The starting design is a helical minibinder of 92 residues, modelled against a DUF1330 domain-containing protein from Alphaproteobacteria.

Target sequence: MHLIEIFLPLSNNHGKRFDSKLYQSLEHELTERFGGVTAFKRAPASGENKEGSQVVRDEIIILEVMTEELDRAWWADRRKQLEEMLDQDEILIRASEIEKL

Starting design: QRSRSYYTAAGLDSALGILALFAAAIGLDDFDRSKIKQLSLEEQLRAFRRMLRAVEEYKAANPDISPNQQRAIDNAIRISRELIRELERELQ

Backbone model:
Amino acid sequence: MHLIEIFLPLSNNHGKRFDSKLYQSLEHELTERFGGVTAFKRAPASGENKEGSQVVRDEIIILEVMTEELDRAWWADRRKQLEEMLDQDEILIRASEIEKL
Amino acid sequence: QRSRSYYTAAGLDSALGILALFAAAIGLDDFDRSKIKQLSLEEQLRAFRRMLRAVEEYKAANPDISPNQQRAIDNAIRISRELIRELERELQ
Repeated sequence: MHLIEIFLPLSNNHGKRFDSKLYQSLEHELTERFGGVTAFKRAPASGENKEGSQVVRDEIIILEVMTEELDRAWWADRRKQLEEMLDQDEILIRASEIEKL
Repeated sequence: QRSRSYYTAAGLDSALGILALFAAAIGLDDFDRSKIKQLSLEEQLRAFRRMLRAVEEYKAANPDISPNQQRAIDNAIRISRELIRELERELQ
């Protein structure tokens, strides 16, 4: 079975928070499609960008789903839609093979 | 009849999810998918016509948005128009 992790920013490129309905809507869709979703917030470590400026890595929300089958085409399309809607150059969606104990 | 249109039960939920996500992402007017699903077909048609007009007005007011946002707007317009067309067929 597969663990899918969706890494979402909390703020747009101008530092303004996305509406919480964004995450609620996506969680609803994932629940309908996969039977459940786990959401948690993670604070990444601080770092610097290429210009030497202090880059405070944004807090992120990670949505997790587990599924027996990995529909790669559906996930690729969903990732592209999220990138466009959130105006992000890259939204990370990570899939891992797991065993449910 | 099997249909791949947005107005099947599964297709409607997916389309509403995309529109709700888009509206939330850009801070448009409140778009409550659960409320829309409870409306009559005529009320749903009016809701999607309002959504389409709001997105078109947003696009016209924001000509300098990023290419990503332009594609997301165009996708939301396309989905809204398809939902409206399908509802018009259902209501004939």

The binder lies across two helical stretches of the target. From its first helix, I18, L21, F22 and A25 gather around target M85, while A24 rests on target K21 and L22. Binder R33, in the second helix, reaches target S25 and H28. The fourth helix and the preceding loop meet target E84 and D87 through S66, N68, Q69, R71 and A72.

All structures and changes in binding described here come from prediction, not experiment. Mutations always refer to the binder, and each mutant is compared with the reference, the best design up to that point.

The first mutant is A24P + A25W + Q38S. Both alanines sit in the first helix, A24 against target K21 and L22 and A25 against target M85, while Q38 has no lasting contact. In predicted binding, the advantage goes to the mutant, which becomes the reference. P24 now touches target K21 and S25, and W25 spans target L22 and M85. Binder D13 exchanges an unfavorable approach to target E32 for a salt bridge with target R33, although binder D32 now nears that glutamate. The large indole plausibly covers hydrophobic surface beyond alanine's reach, but the credit cannot be divided.

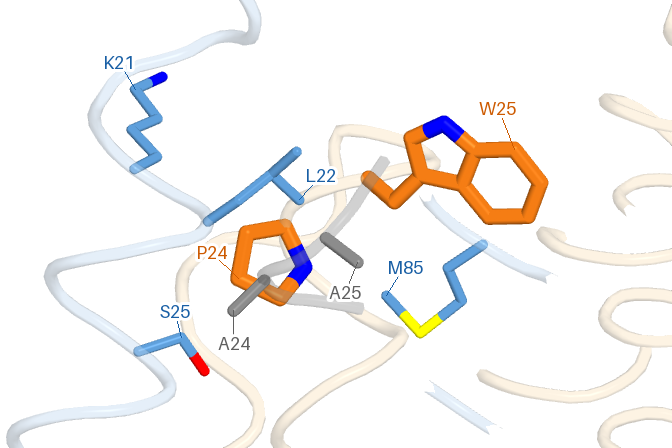
A24P + A25W beside target K21, L22, S25 and M85, with the old binder laid onto the new pose, old side chains gray, new ones orange and target residues blue. Throughout, dashed lines are the polar contacts of just the one model drawn; some don't hold up in repeat predictions, and the text doesn't count them.

I18Q + L21N alters the middle of the first helix. I18 makes a backbone hydrogen bond to target Q81, and L21 lies against target L26, Q81 and M85. Predicted affinity worsens sharply, and no reliable pose emerges. Amides are costly to bury without hydrogen-bonding partners, so they probably suit this largely nonpolar patch poorly.

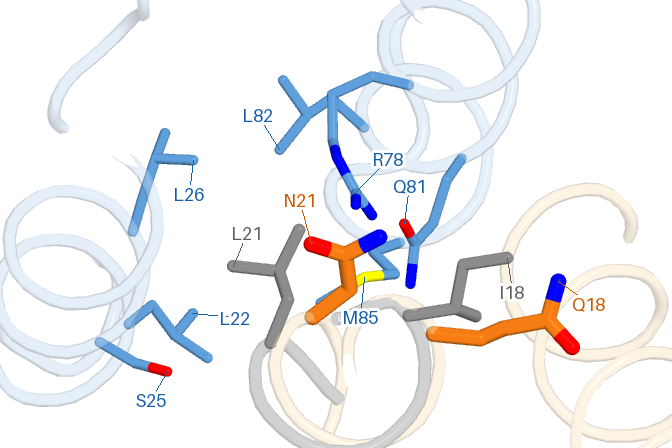
I18Q + L21N near target L26, Q81 and M85, with the mutant laid onto the reference pose.

L21Q + R33F changes the same leucine, along with the arginine that now forms a salt bridge with target E29. The modelled hold on the target is far looser, and the binder cannot be placed with confidence. A polar group enters a hydrophobic site while a hydrophobic ring replaces a charged partner, and either mismatch could be responsible.

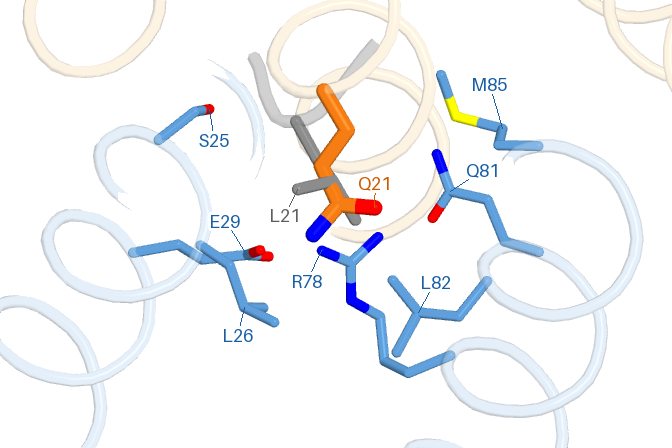
L21Q among target S25, L26, Q81 and M85.

In T8Q + S14A + F22M, only F22 has a steady contact to begin with, on target M85. With these mutations, predicted affinity climbs, and all three pass into the reference. M22 keeps that contact, Q8 and A14 make none, and the salt bridge from binder D13 disappears. The contacts do not explain the gain. Flexible methionine may fit more easily, or alanine may steady the first helix.

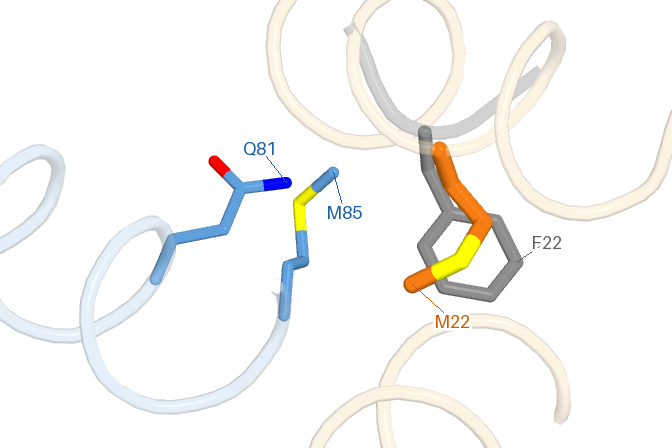
F22M next to target Q81 and M85.

I18L + R33Q replaces the isoleucine lying on target Q81 and the arginine that binds both the backbone and the carboxylate of target E29. The predicted advantage goes to the reference by a wide margin. L18 still touches Q81 but lacks the backbone hydrogen bond, and Q33 merely rests against target H28 and E29. Binder A20, L21 and P24 also lose contacts. A neutral amide cannot form the salt bridge, and the first helix seems to sit less snugly.

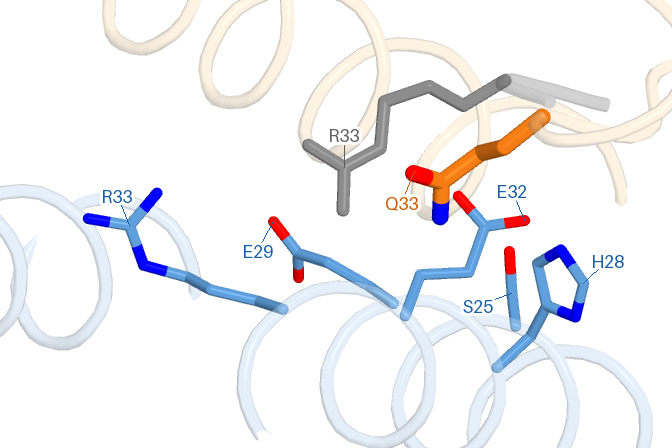
R33Q facing target H28, E29 and E32.

Q69M + A72V moves to the fourth helix. Q69 hydrogen-bonds to the backbone of target M85 and touches target D87, while A72 fits against target E84 and M85. Computed affinity falls steeply, leaving no dependable model of the complex. Methionine lacks glutamine's hydrogen-bonding amide, and branched valine may be too bulky where the helices approach closely.

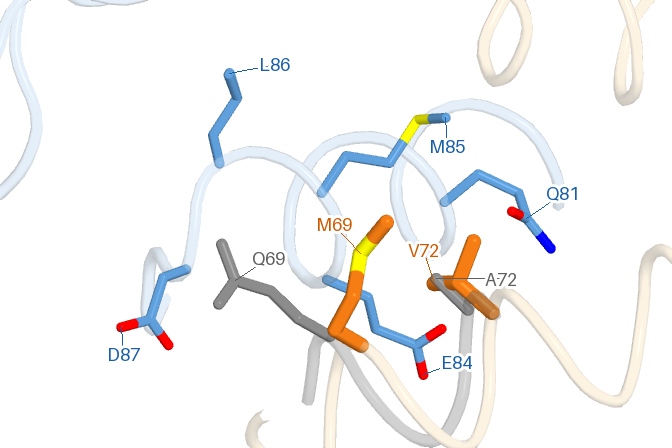
Q69M + A72V beside target E84, M85 and D87.

L21M + M22T + D32V changes two first-helix residues that touch target M85, plus a loop aspartate hydrogen-bonded to target H28. The predicted hold is much looser, with no convincing pose. Threonine is shorter and more polar than methionine and may leave M85 poorly covered, while valine cannot keep the bond to H28. The part played by M21 is unclear.

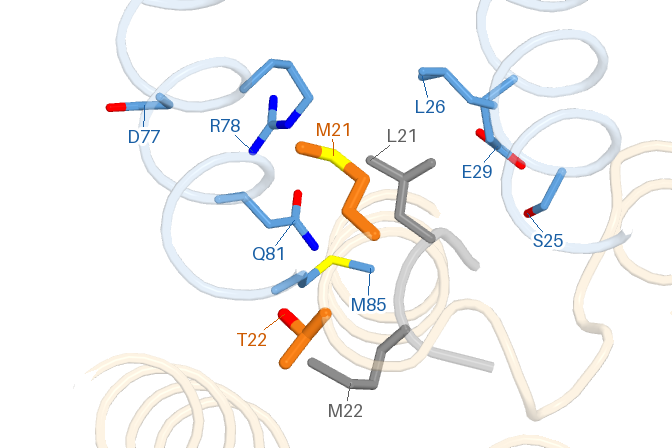
L21M + M22T near target L26, Q81 and M85, with the mutant laid onto the reference pose.

W25I + R71H replaces the tryptophan on target M85 and the fourth-helix arginine that forms a salt bridge with target E84. Here the predicted affinity slips. I25 touches target L22 and M85, and H71 hydrogen-bonds to E84, but binder I18 and L21 lose their links to target Q81. Both partners are thus still engaged, though a smaller hydrophobe and a mostly neutral histidine probably engage them less well.

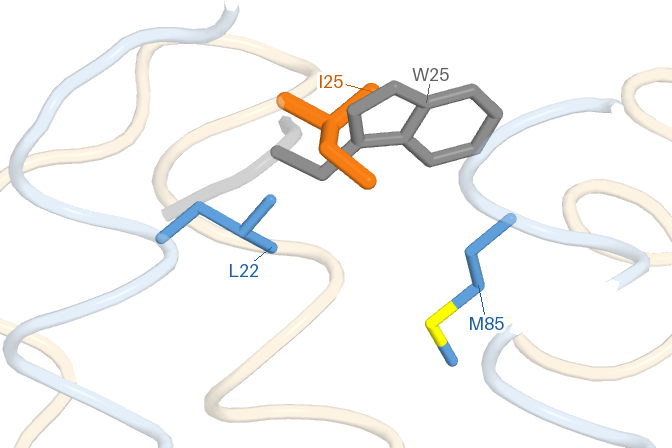
W25I against target L22 and M85.

M22Y + R33Y + N68R spans the interface. M22 touches target M85, R33 pairs with target E29, and N68 lies against target E84 and hydrogen-bonds to target D87. The prediction strongly favors the reference, and the mutant finds no settled position. Arginine might seem a good match for those two acids, but it could be too long for the asparagine's place. Lost charge at position 33 or crowding at 22 could equally explain the result.

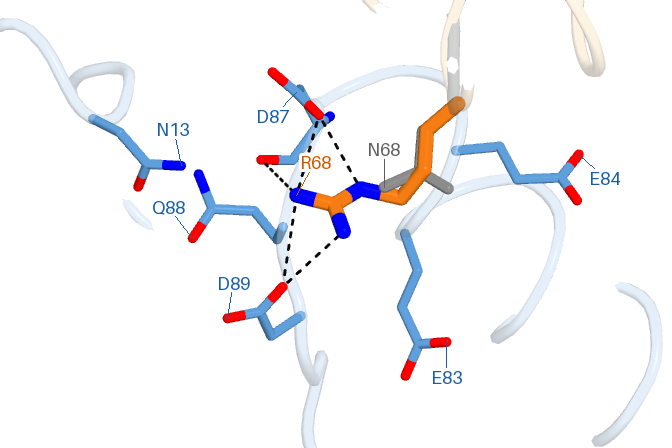
N68R near target E84, D87 and Q88.

P24I + R33N + Q69H alters the proline resting on target K21 and S25, the arginine paired with target E29, and the glutamine bonded to the backbone of target M85. Expected affinity worsens greatly, and the pose becomes uncertain. Asparagine is short and uncharged, histidine may not reproduce glutamine's bonding geometry, and isoleucine adds bulk at a close contact.

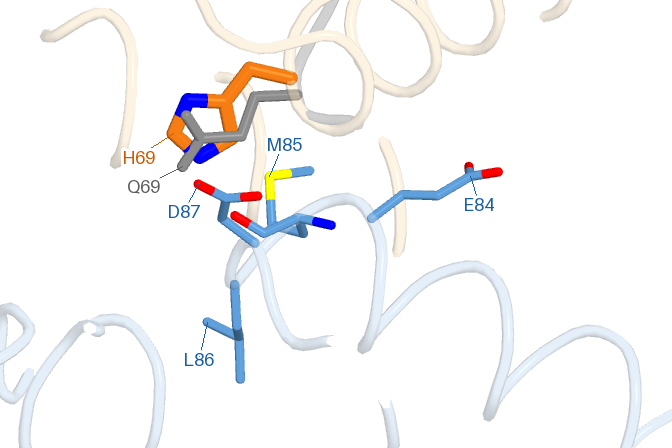
Q69H alongside target E84, M85 and D87.

P24A + L28D restores the starting alanine opposite target K21 and S25, and changes a loop leucine with no persistent target contact. The predicted hold is tighter, so this mutant becomes the reference. A24 touches only K21, and D28 stays free of the target. Elsewhere, binder A14 gains a backbone hydrogen bond to target R78, binder R33 settles against target H28, and Q69 against target M85. Alanine may allow a more regular helix than proline, and aspartate may suit an exposed loop better than leucine. The proline was evidently dispensable in this setting.

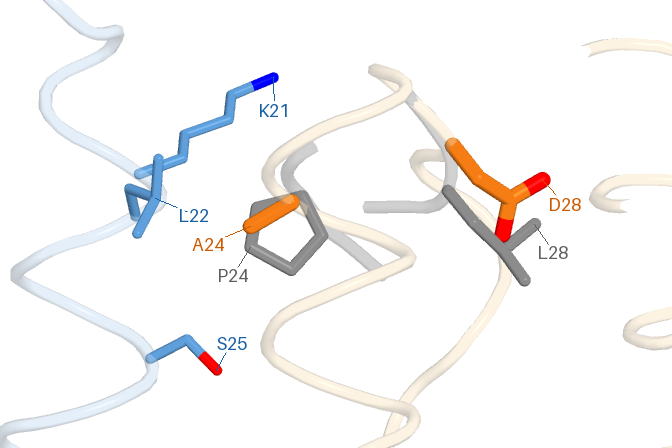
P24A beside target K21, L22 and S25.

L21M + R33K makes two conservative changes. L21 now nestles among target S25, L26, Q81 and M85, and R33 forms salt bridges with target E29 and E32. With this pair, computed affinity drops. M21 keeps the leucine's contacts and adds target L22, but K33 reaches only E32, and the bond from binder A14 to target R78 is lost. Lysine's compact charged tip probably cannot span both glutamates as arginine's broad guanidinium does.

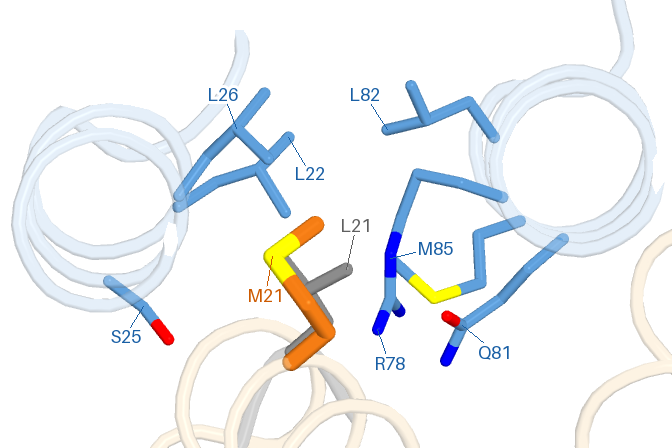
L21M among target L22, S25, L26, Q81 and M85.

A14I + I18W + S66Y enlarges three side chains. A14 and I18 make backbone hydrogen bonds to target R78 and Q81, respectively, and the loop residue S66 hydrogen-bonds to target D87. The reference has a large predicted advantage. Both backbone bonds survive, W18 extends to target D77, and Y66 bonds to target H14 in place of D87. The added contacts do not explain the loss, though the extra bulk may strain the fit.

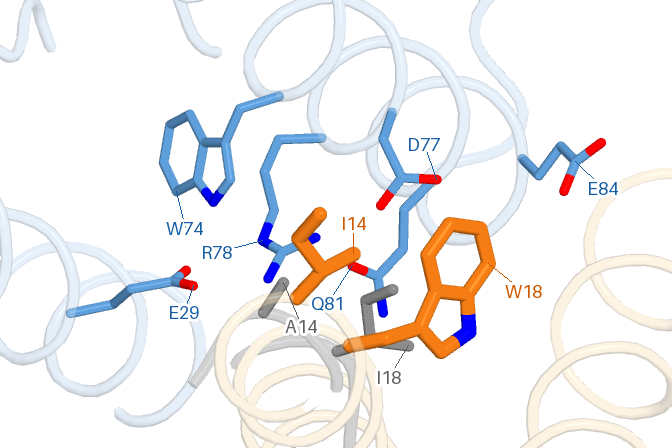
A14I + I18W near target D77, R78 and Q81.

D13N + R71Y changes a first-helix aspartate that only grazes target E29 and the arginine paired with target E84. Predicted affinity is far worse, and no trustworthy pose remains. Removing a negative charge near a glutamate ought to be harmless, so suspicion falls mainly on the tyrosine, which cannot supply the salt bridge.

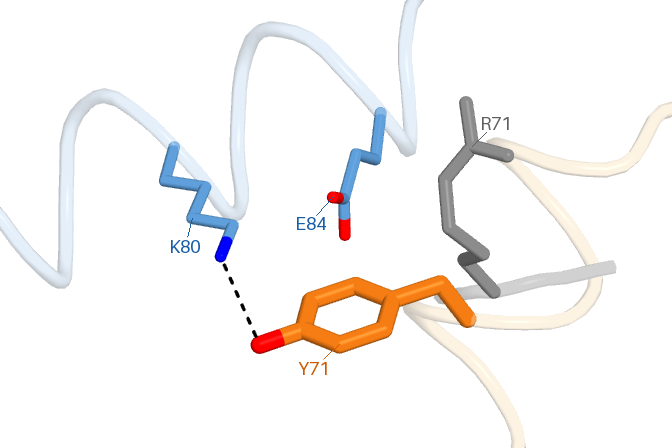
R71Y beside target K80 and E84.

W25L + D29E + Q69N alters the tryptophan on target M85, a loop aspartate forming a salt bridge with target K21, and the glutamine that bonds to the backbone of target E84 and M85. The modelled hold loosens greatly, with no well-defined complex. Each mutation keeps its chemical class but changes its reach, which suggests that size matters in at least one of these places.

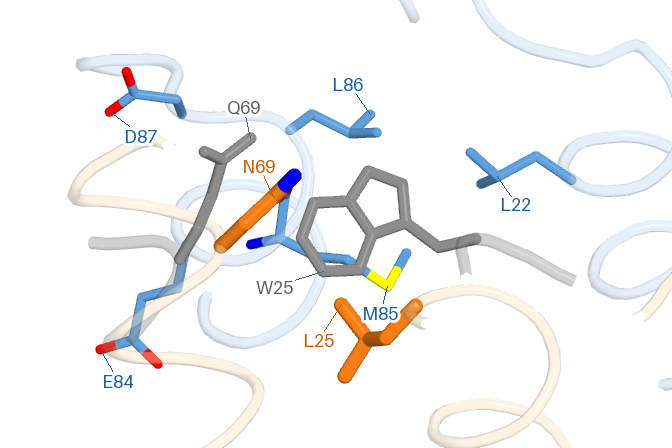
W25L + Q69N near target L22, E84, M85 and D87, with the mutant laid onto the reference pose.

I18Y + L21Q + Q69R replaces the isoleucine on target Q81, the leucine between target L26 and M85, and the glutamine lying against target M85 and D87. Expected affinity falls a long way, and the binder again lacks a credible pose. Glutamine at position 21 probably repeats the polar mismatch, while the two larger side chains may crowd their sites.

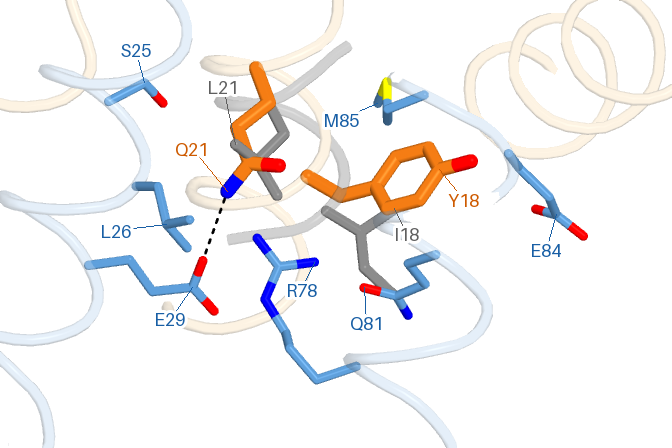
I18Y + L21Q near target L26, Q81 and M85.

The best design overall is the one produced by P24A + L28D. It differs from the start by T8Q + S14A + F22M + A25W + L28D + Q38S, has a confidently modelled interface, and is predicted to bind far better.

Final design: QRSRSYYQAAGLDAALGILALMAAWIGDDDFDRSKIKSLSLEEQLRAFRRMLRAVEEYKAANPDISPNQQRAIDNAIRISRELIRELERELQ

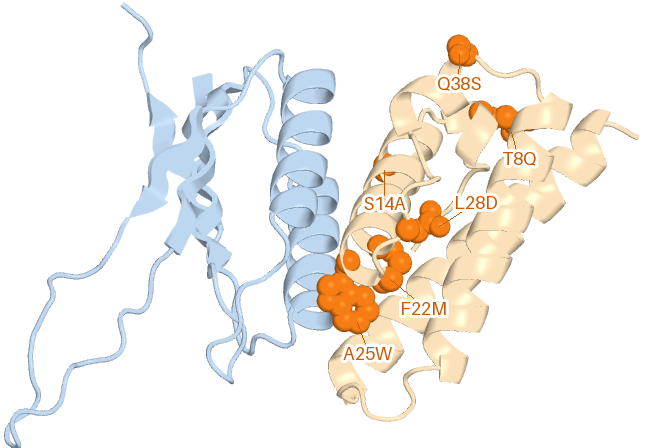
The whole final complex, with the target pale blue, the binder pale orange and the side chains that differ from the start shown as orange spheres.

Because every mutant combines mutations, the preferences of single positions remain inferences. The predictions favor a hydrophobic cluster over target L26, Q81 and M85, with isoleucine at binder position 18, leucine at 21, methionine at 22 and tryptophan at 25, supported by small alanines at 14, 24 and 72. Around this cluster they favor matched charges: binder R33 against target E29 and E32, binder R71 against target E84, and binder D29 against target K21. Binder S66, N68 and Q69 supply hydrogen bonds to target D87 and the nearby backbone.

The predictions argue against polar side chains at binder position 21, larger rings at 18, and replacing either arginine or Q69, even with a close relative. For this target, they favor side chains of the right length and charge over bulk that merely adds contact.